Scientist: The target is a bacterial GatB/YqeY domain protein with this sequence: MSLKERLTEDMKQAMKSKEAGKLHLSVIRMVRANIKNVEIDSKQELSDDGVLDVVAKEVKMRRDSIEEFKKGNRPDLVENLEQEVAILMNYLPEQLSEAEVRTLVEQAVVEAKAVSPKDMGKVMAVLMPKVKGRADGKLVNTIVRELLNQ

The starting nanobody, numbered sequentially along its chain, is: QVQLVESGGGMVQPGGSLRLSCAASGFTIAFFPMAWVRRAPGKGPEWVSTIRALYGGTFYADSVKGRFTISRDNAKNTLYLQMNSLKPEDTALYYCARKSYGYEGPRSLDFDYWGQGTQVTVSS

Colleague: All the structures and binding effects we discuss are computed predictions, not laboratory measurements.

Scientist: The first mutant changes the binder's glycine 56 to lysine in CDR2 and arginine 107 to valine in CDR3. How does it fare?

Colleague: It comes out behind the start in the prediction. Neither design is placed reliably on the target, so contacts cannot explain why.

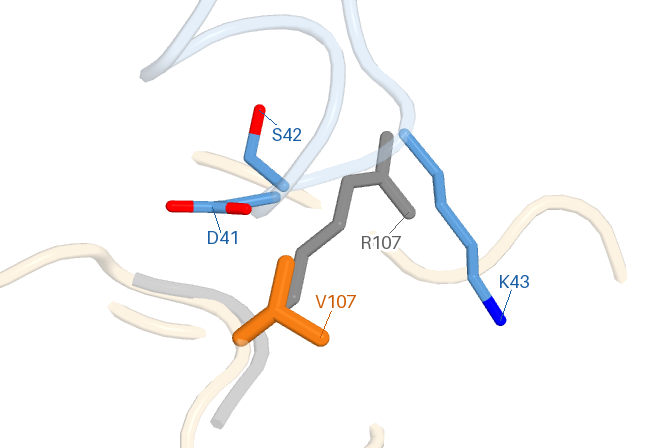
Arginine 107 to valine near target Asp41, Ser42 and Lys43, with the old binder laid onto the new pose, the old side chain gray, the new one orange and target residues blue. In every panel, a dashed line is a polar contact in that particular model; the description keeps to bonds found in a majority of the models.

Scientist: What about phenylalanine 31 to serine, in CDR1?

Colleague: Predicted binding is weaker. An aromatic ring gives way to a small polar group, but the pose remains too uncertain to identify a lost contact.

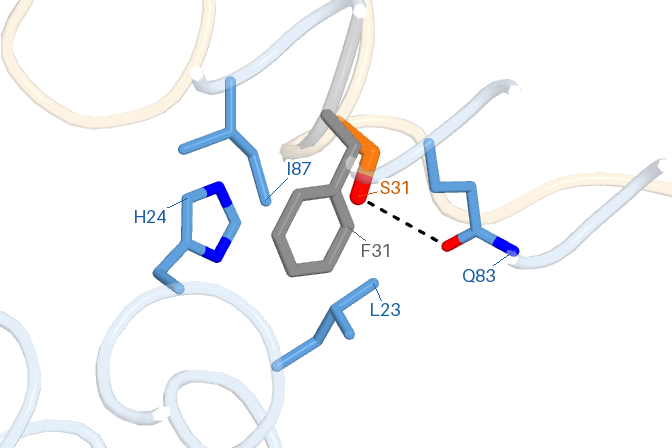
Phenylalanine 31 to serine near target Leu23, His24, Gln83 and Ile87, with the old binder laid onto the new pose.

Scientist: And arginine 52 to phenylalanine with alanine 53 to tyrosine, both in CDR2?

Colleague: The pair is expected to hurt. It removes a positive charge and adds two rings without settling the binder's position.

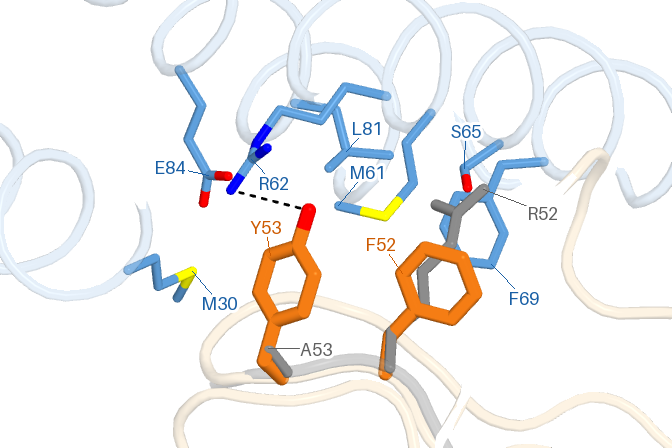
Arginine 52 to phenylalanine and alanine 53 to tyrosine near target Met61, Arg62 and Phe69, with the old binder laid onto the new pose.

Scientist: Alanine 53 to tyrosine alone, then?

Colleague: Predicted affinity falls again, with no dependable contacts to interpret. Tyrosine is unfavorable in this background even with Arg52 intact, and the start remains the incumbent.

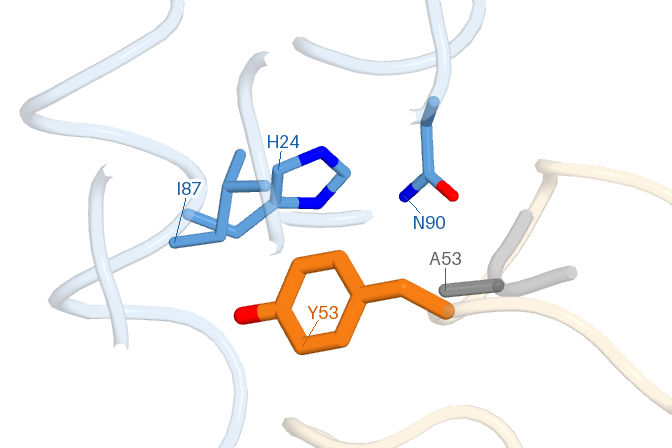
Alanine 53 to tyrosine beside target His24, Ile87 and Asn90.

Scientist: What does tyrosine 55 to serine do in the same loop?

Colleague: It comes out far ahead in the prediction and becomes the incumbent. The binder now has a well-defined pose, in which Ser55 hydrogen-bonds to target Arg6 and Asp10 through both backbone and side chain, and rests against Arg6. A short hydroxyl side chain probably lets the backbone approach these charged residues where tyrosine's ring would not fit.

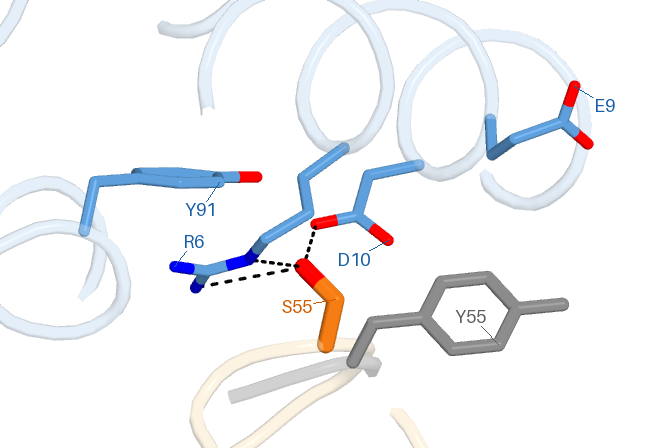
Tyrosine 55 to serine beside target Arg6, Glu9, Asp10 and Tyr91.

Scientist: Building on that, how about phenylalanine 31 to isoleucine with alanine 53 to asparagine?

Colleague: Predicted binding is much weaker, and the pose becomes uncertain. In the incumbent, Phe31 lies against target Ala14, Ser17, Ala20, Gly21 and His24, with a hydrogen bond from its backbone to His24. Ala53 only grazes target His24 and Asn90. Losing the ring is a plausible cause, but the two edits are not separated.

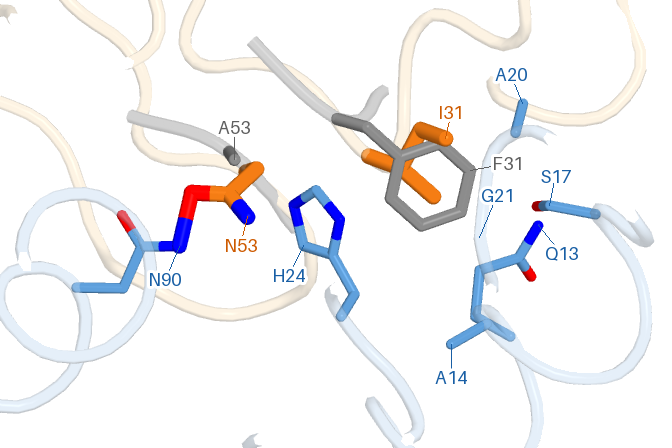
Phenylalanine 31 to isoleucine and alanine 53 to asparagine, with target Ala14, Ser17, His24 and Asn90.

Scientist: What happens with arginine 52 to valine?

Colleague: Predicted affinity falls sharply, and no reliable placement remains. Arg52 hydrogen-bonds to the backbone of target Met89 and Leu92 and leans on Asn90, where a helix ends. Valine's side chain has neither the reach nor the donors to do that, which likely explains the loss.

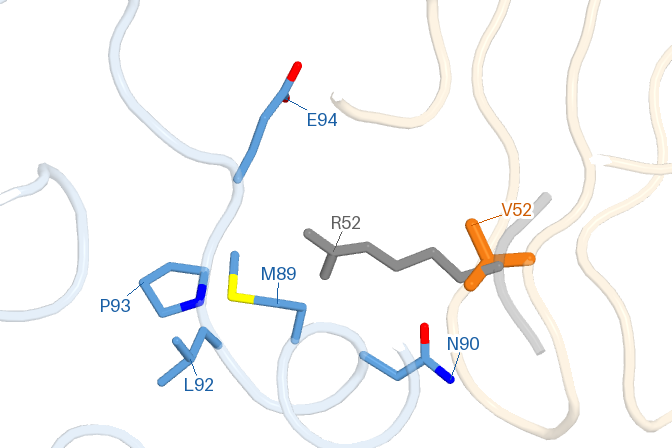
Arginine 52 to valine beside target Met89, Asn90 and Leu92.

Scientist: And threonine 28 to leucine, in CDR1?

Colleague: That mutant is expected to be a weaker binder. Leucine sits against target Ala20, which threonine only brushes, but the binder's Phe31 loses its own contact with Ala20. The new contact may come at the expense of a more useful one.

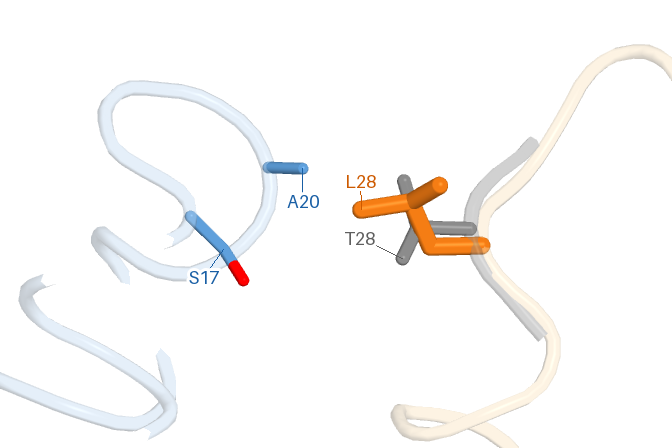
Threonine 28 to leucine beside target Ser17 and Ala20.

Scientist: How does phenylalanine 31 to aspartate fare?

Colleague: It comes out far behind in the prediction, without a trustworthy pose. The helical target patch under Phe31 consists mostly of small residues, leaving room for a broad ring. Aspartate would cover less of it and bring a charge that is presumably costly to bury.

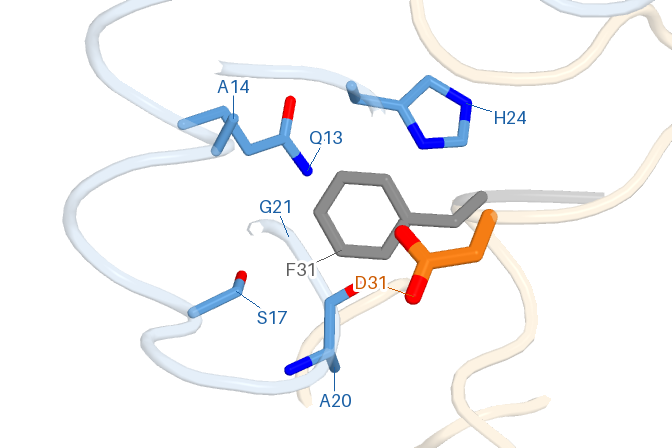
Phenylalanine 31 to aspartate near target Ala14, Ala20, Gly21 and His24, with the mutant laid onto the earlier design's pose.

Scientist: In CDR3, what about tyrosine 103 to phenylalanine with arginine 107 to aspartate?

Colleague: Together they are expected to hurt badly, and the binder's placement becomes doubtful. In the incumbent, Tyr103 contacts target Ala86, while Arg107 lies against target Glu94 and forms a salt bridge with it. Aspartate could turn that attraction into repulsion, though the missing tyrosine hydroxyl may also matter.

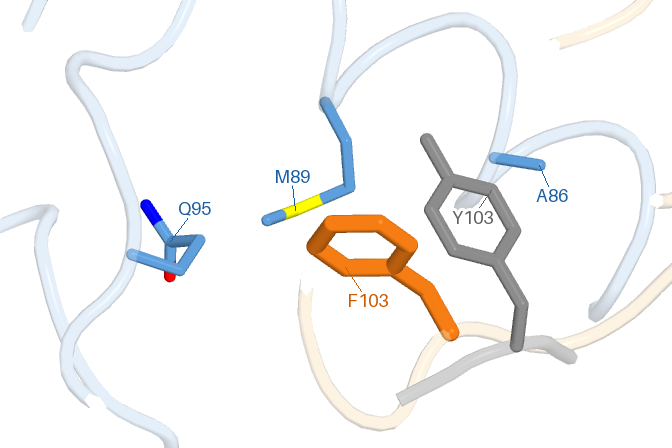
Tyrosine 103 to phenylalanine beside target Ala86, Met89 and Gln95.

Scientist: What does arginine 52 to glutamine do?

Colleague: Predicted binding is far weaker, and the pose is again unresolved. Glutamine can donate hydrogen bonds, but it is shorter and neutral. Taken with valine, this suggests that the target backbone at Met89 and Leu92 favors arginine's length and charged tip, and that polarity alone is insufficient.

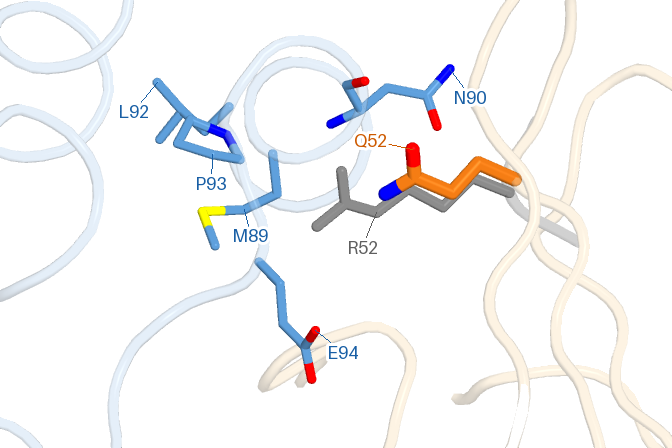
Arginine 52 to glutamine beside target Met89, Asn90 and Leu92.

Scientist: And glycine 102 to threonine, in CDR3?

Colleague: Predicted affinity rises, so Thr102 joins Ser55 in the incumbent. The contacts do not explain it: both residues only skim target Glu82, and the binder's Tyr101 loses a hydrogen bond to target Gln83. Replacing glycine might stiffen the loop, but that is conjecture.

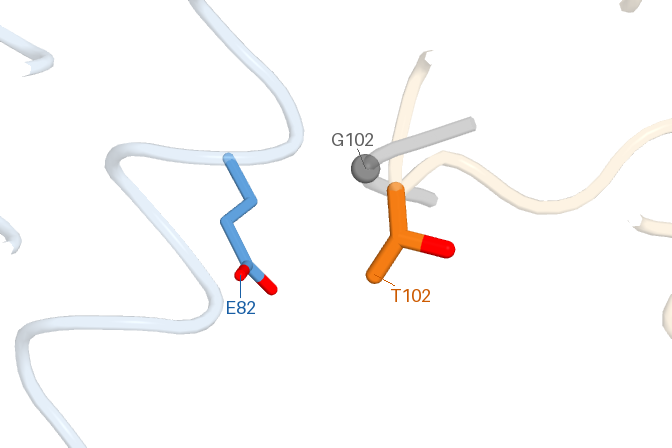
Glycine 102 to threonine beside target Glu82.

Scientist: From there, how about serine 55 to arginine with tyrosine 101 to phenylalanine?

Colleague: This is expected to be a much weaker binder, and it has no clear pose. Arginine replaces the serine bonded to target Arg6 and Asp10, putting bulk and positive charge near Arg6. Phenylalanine lacks the hydroxyl of Tyr101, which hydrogen-bonds to target Glu79. Crowding at 55 would fit the earlier result with tyrosine there, but either edit could contribute.

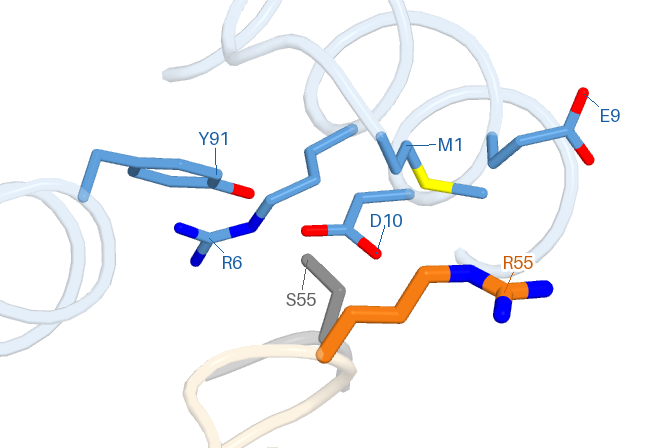
Serine 55 to arginine beside target Arg6, Glu9 and Asp10.

Scientist: What about tyrosine 101 to proline?

Colleague: It comes out behind in the prediction. Tyr101 lies against target Glu79 and Gln83 and hydrogen-bonds to Glu79, whereas proline makes only glancing contact with target Glu82, Gln83 and Ala86. It is probably too compact to cover that helix face, and it cannot donate a hydrogen bond.

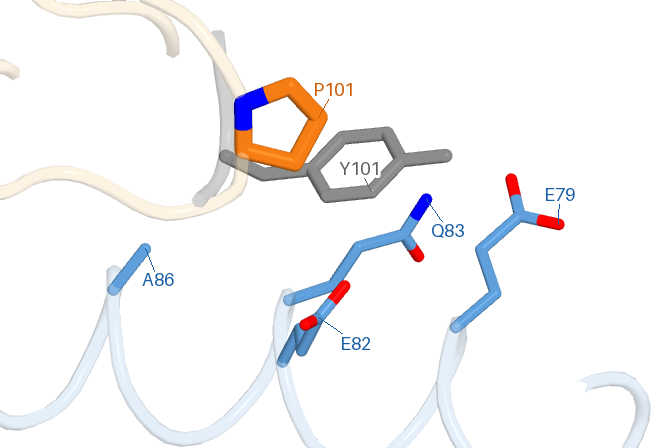
Tyrosine 101 to proline beside target Glu79, Glu82, Gln83 and Ala86.

Scientist: And glycine 105 to histidine, further along CDR3?

Colleague: That edit is expected to hurt. Glycine has no consistent target contact, while histidine nestles against target Glu94 and Gln95 and hydrogen-bonds to the Gln95 backbone. However, the binder's Tyr103 loses contact with target Ala86. Accommodating histidine may cost the loop more than the new contacts repay.

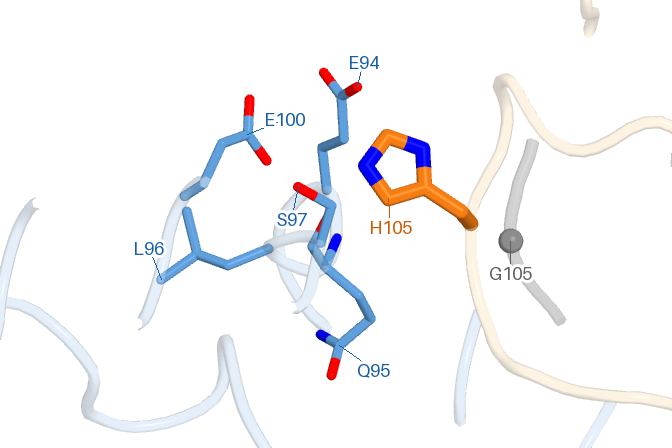
Glycine 105 to histidine beside target Glu94, Gln95 and Glu100.

Scientist: How does alanine 53 to tryptophan fare with proline 106 to asparagine?

Colleague: Predicted binding is stronger, and both edits enter the incumbent. Where alanine hardly reaches the target, Trp53 fits against Asp10, His24, Ile28, Ile87, Asn90 and Tyr91, and its backbone hydrogen-bonds to Asn90. In CDR3, Asn106 keeps only a trace of proline's contact with target Glu94.

Elsewhere in the binder, Thr28 settles against target Ala20, Arg52 gains a hydrogen bond to the target's Pro93 backbone, and Arg107 gains a salt bridge to target Glu100. Meanwhile Leu54, Tyr103 and Arg107 lose their packing against target His24, Ala86 and Glu94, respectively.

Tryptophan plausibly fills a partly hydrophobic hollow between helices, but neither edit is isolated. Tyrosine's earlier setback at 53 could reflect its different ring or the presence of Tyr55.

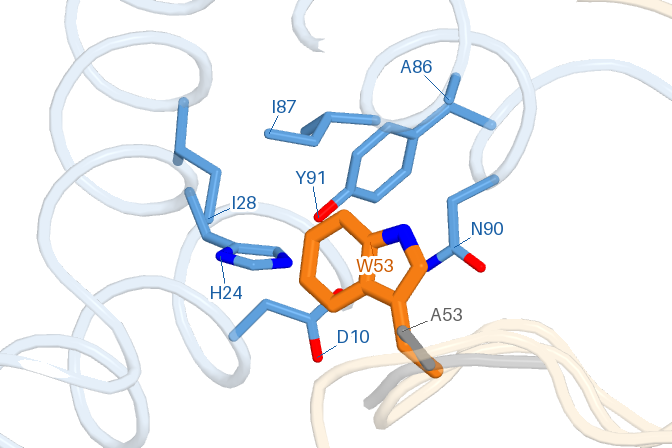
Alanine 53 to tryptophan beside target Asp10, His24, Ile28, Ile87, Asn90 and Tyr91.

Scientist: Which design is best overall?

Colleague: This last incumbent, which comes out far ahead of the start in the prediction. It carries alanine 53 to tryptophan, tyrosine 55 to serine, glycine 102 to threonine and proline 106 to asparagine.

Its sequence is: QVQLVESGGGMVQPGGSLRLSCAASGFTIAFFPMAWVRRAPGKGPEWVSTIRWLSGGTFYADSVKGRFTISRDNAKNTLYLQMNSLKPEDTALYYCARKSYTYEGNRSLDFDYWGQGTQVTVSS

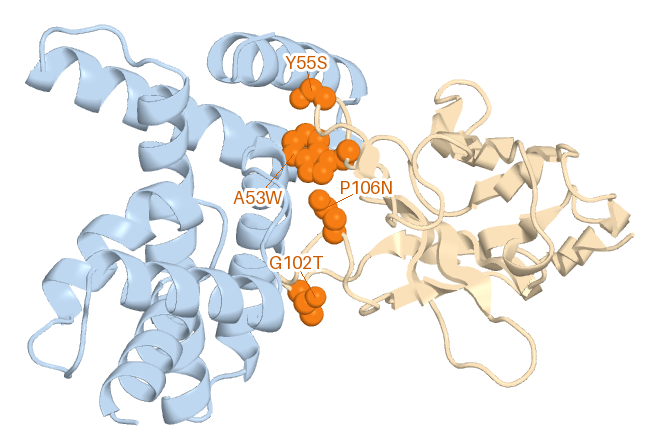
The whole final complex, with the target pale blue, the binder pale orange and side chains that differ from the start as orange spheres.

Scientist: So what does this target want from a binder?

Colleague: The predictions favor an interface anchored by CDR1 and CDR2: a phenylalanine ring at 31 over the target patch from Ala14 to His24, arginine at 52 reaching the target backbone from Met89 to Pro93, and a small serine at 55 bonding to target Arg6 and Asp10. They also favor tryptophan at 53, at least alongside Asn106.

In CDR3, they prefer tyrosine to proline at 101, near target Gln83, and threonine to glycine at 102. Positive charge at 107 appears to suit target Glu94 and Glu100, though that position changes only in paired edits.

They argue against shorter, neutral residues at 52, small polar or acidic ones at 31, and bulk at 55. Added contact is not enough in itself: leucine at 28 and histidine at 105 each touch more of the target, yet each costs a neighbor a contact and weakens predicted binding.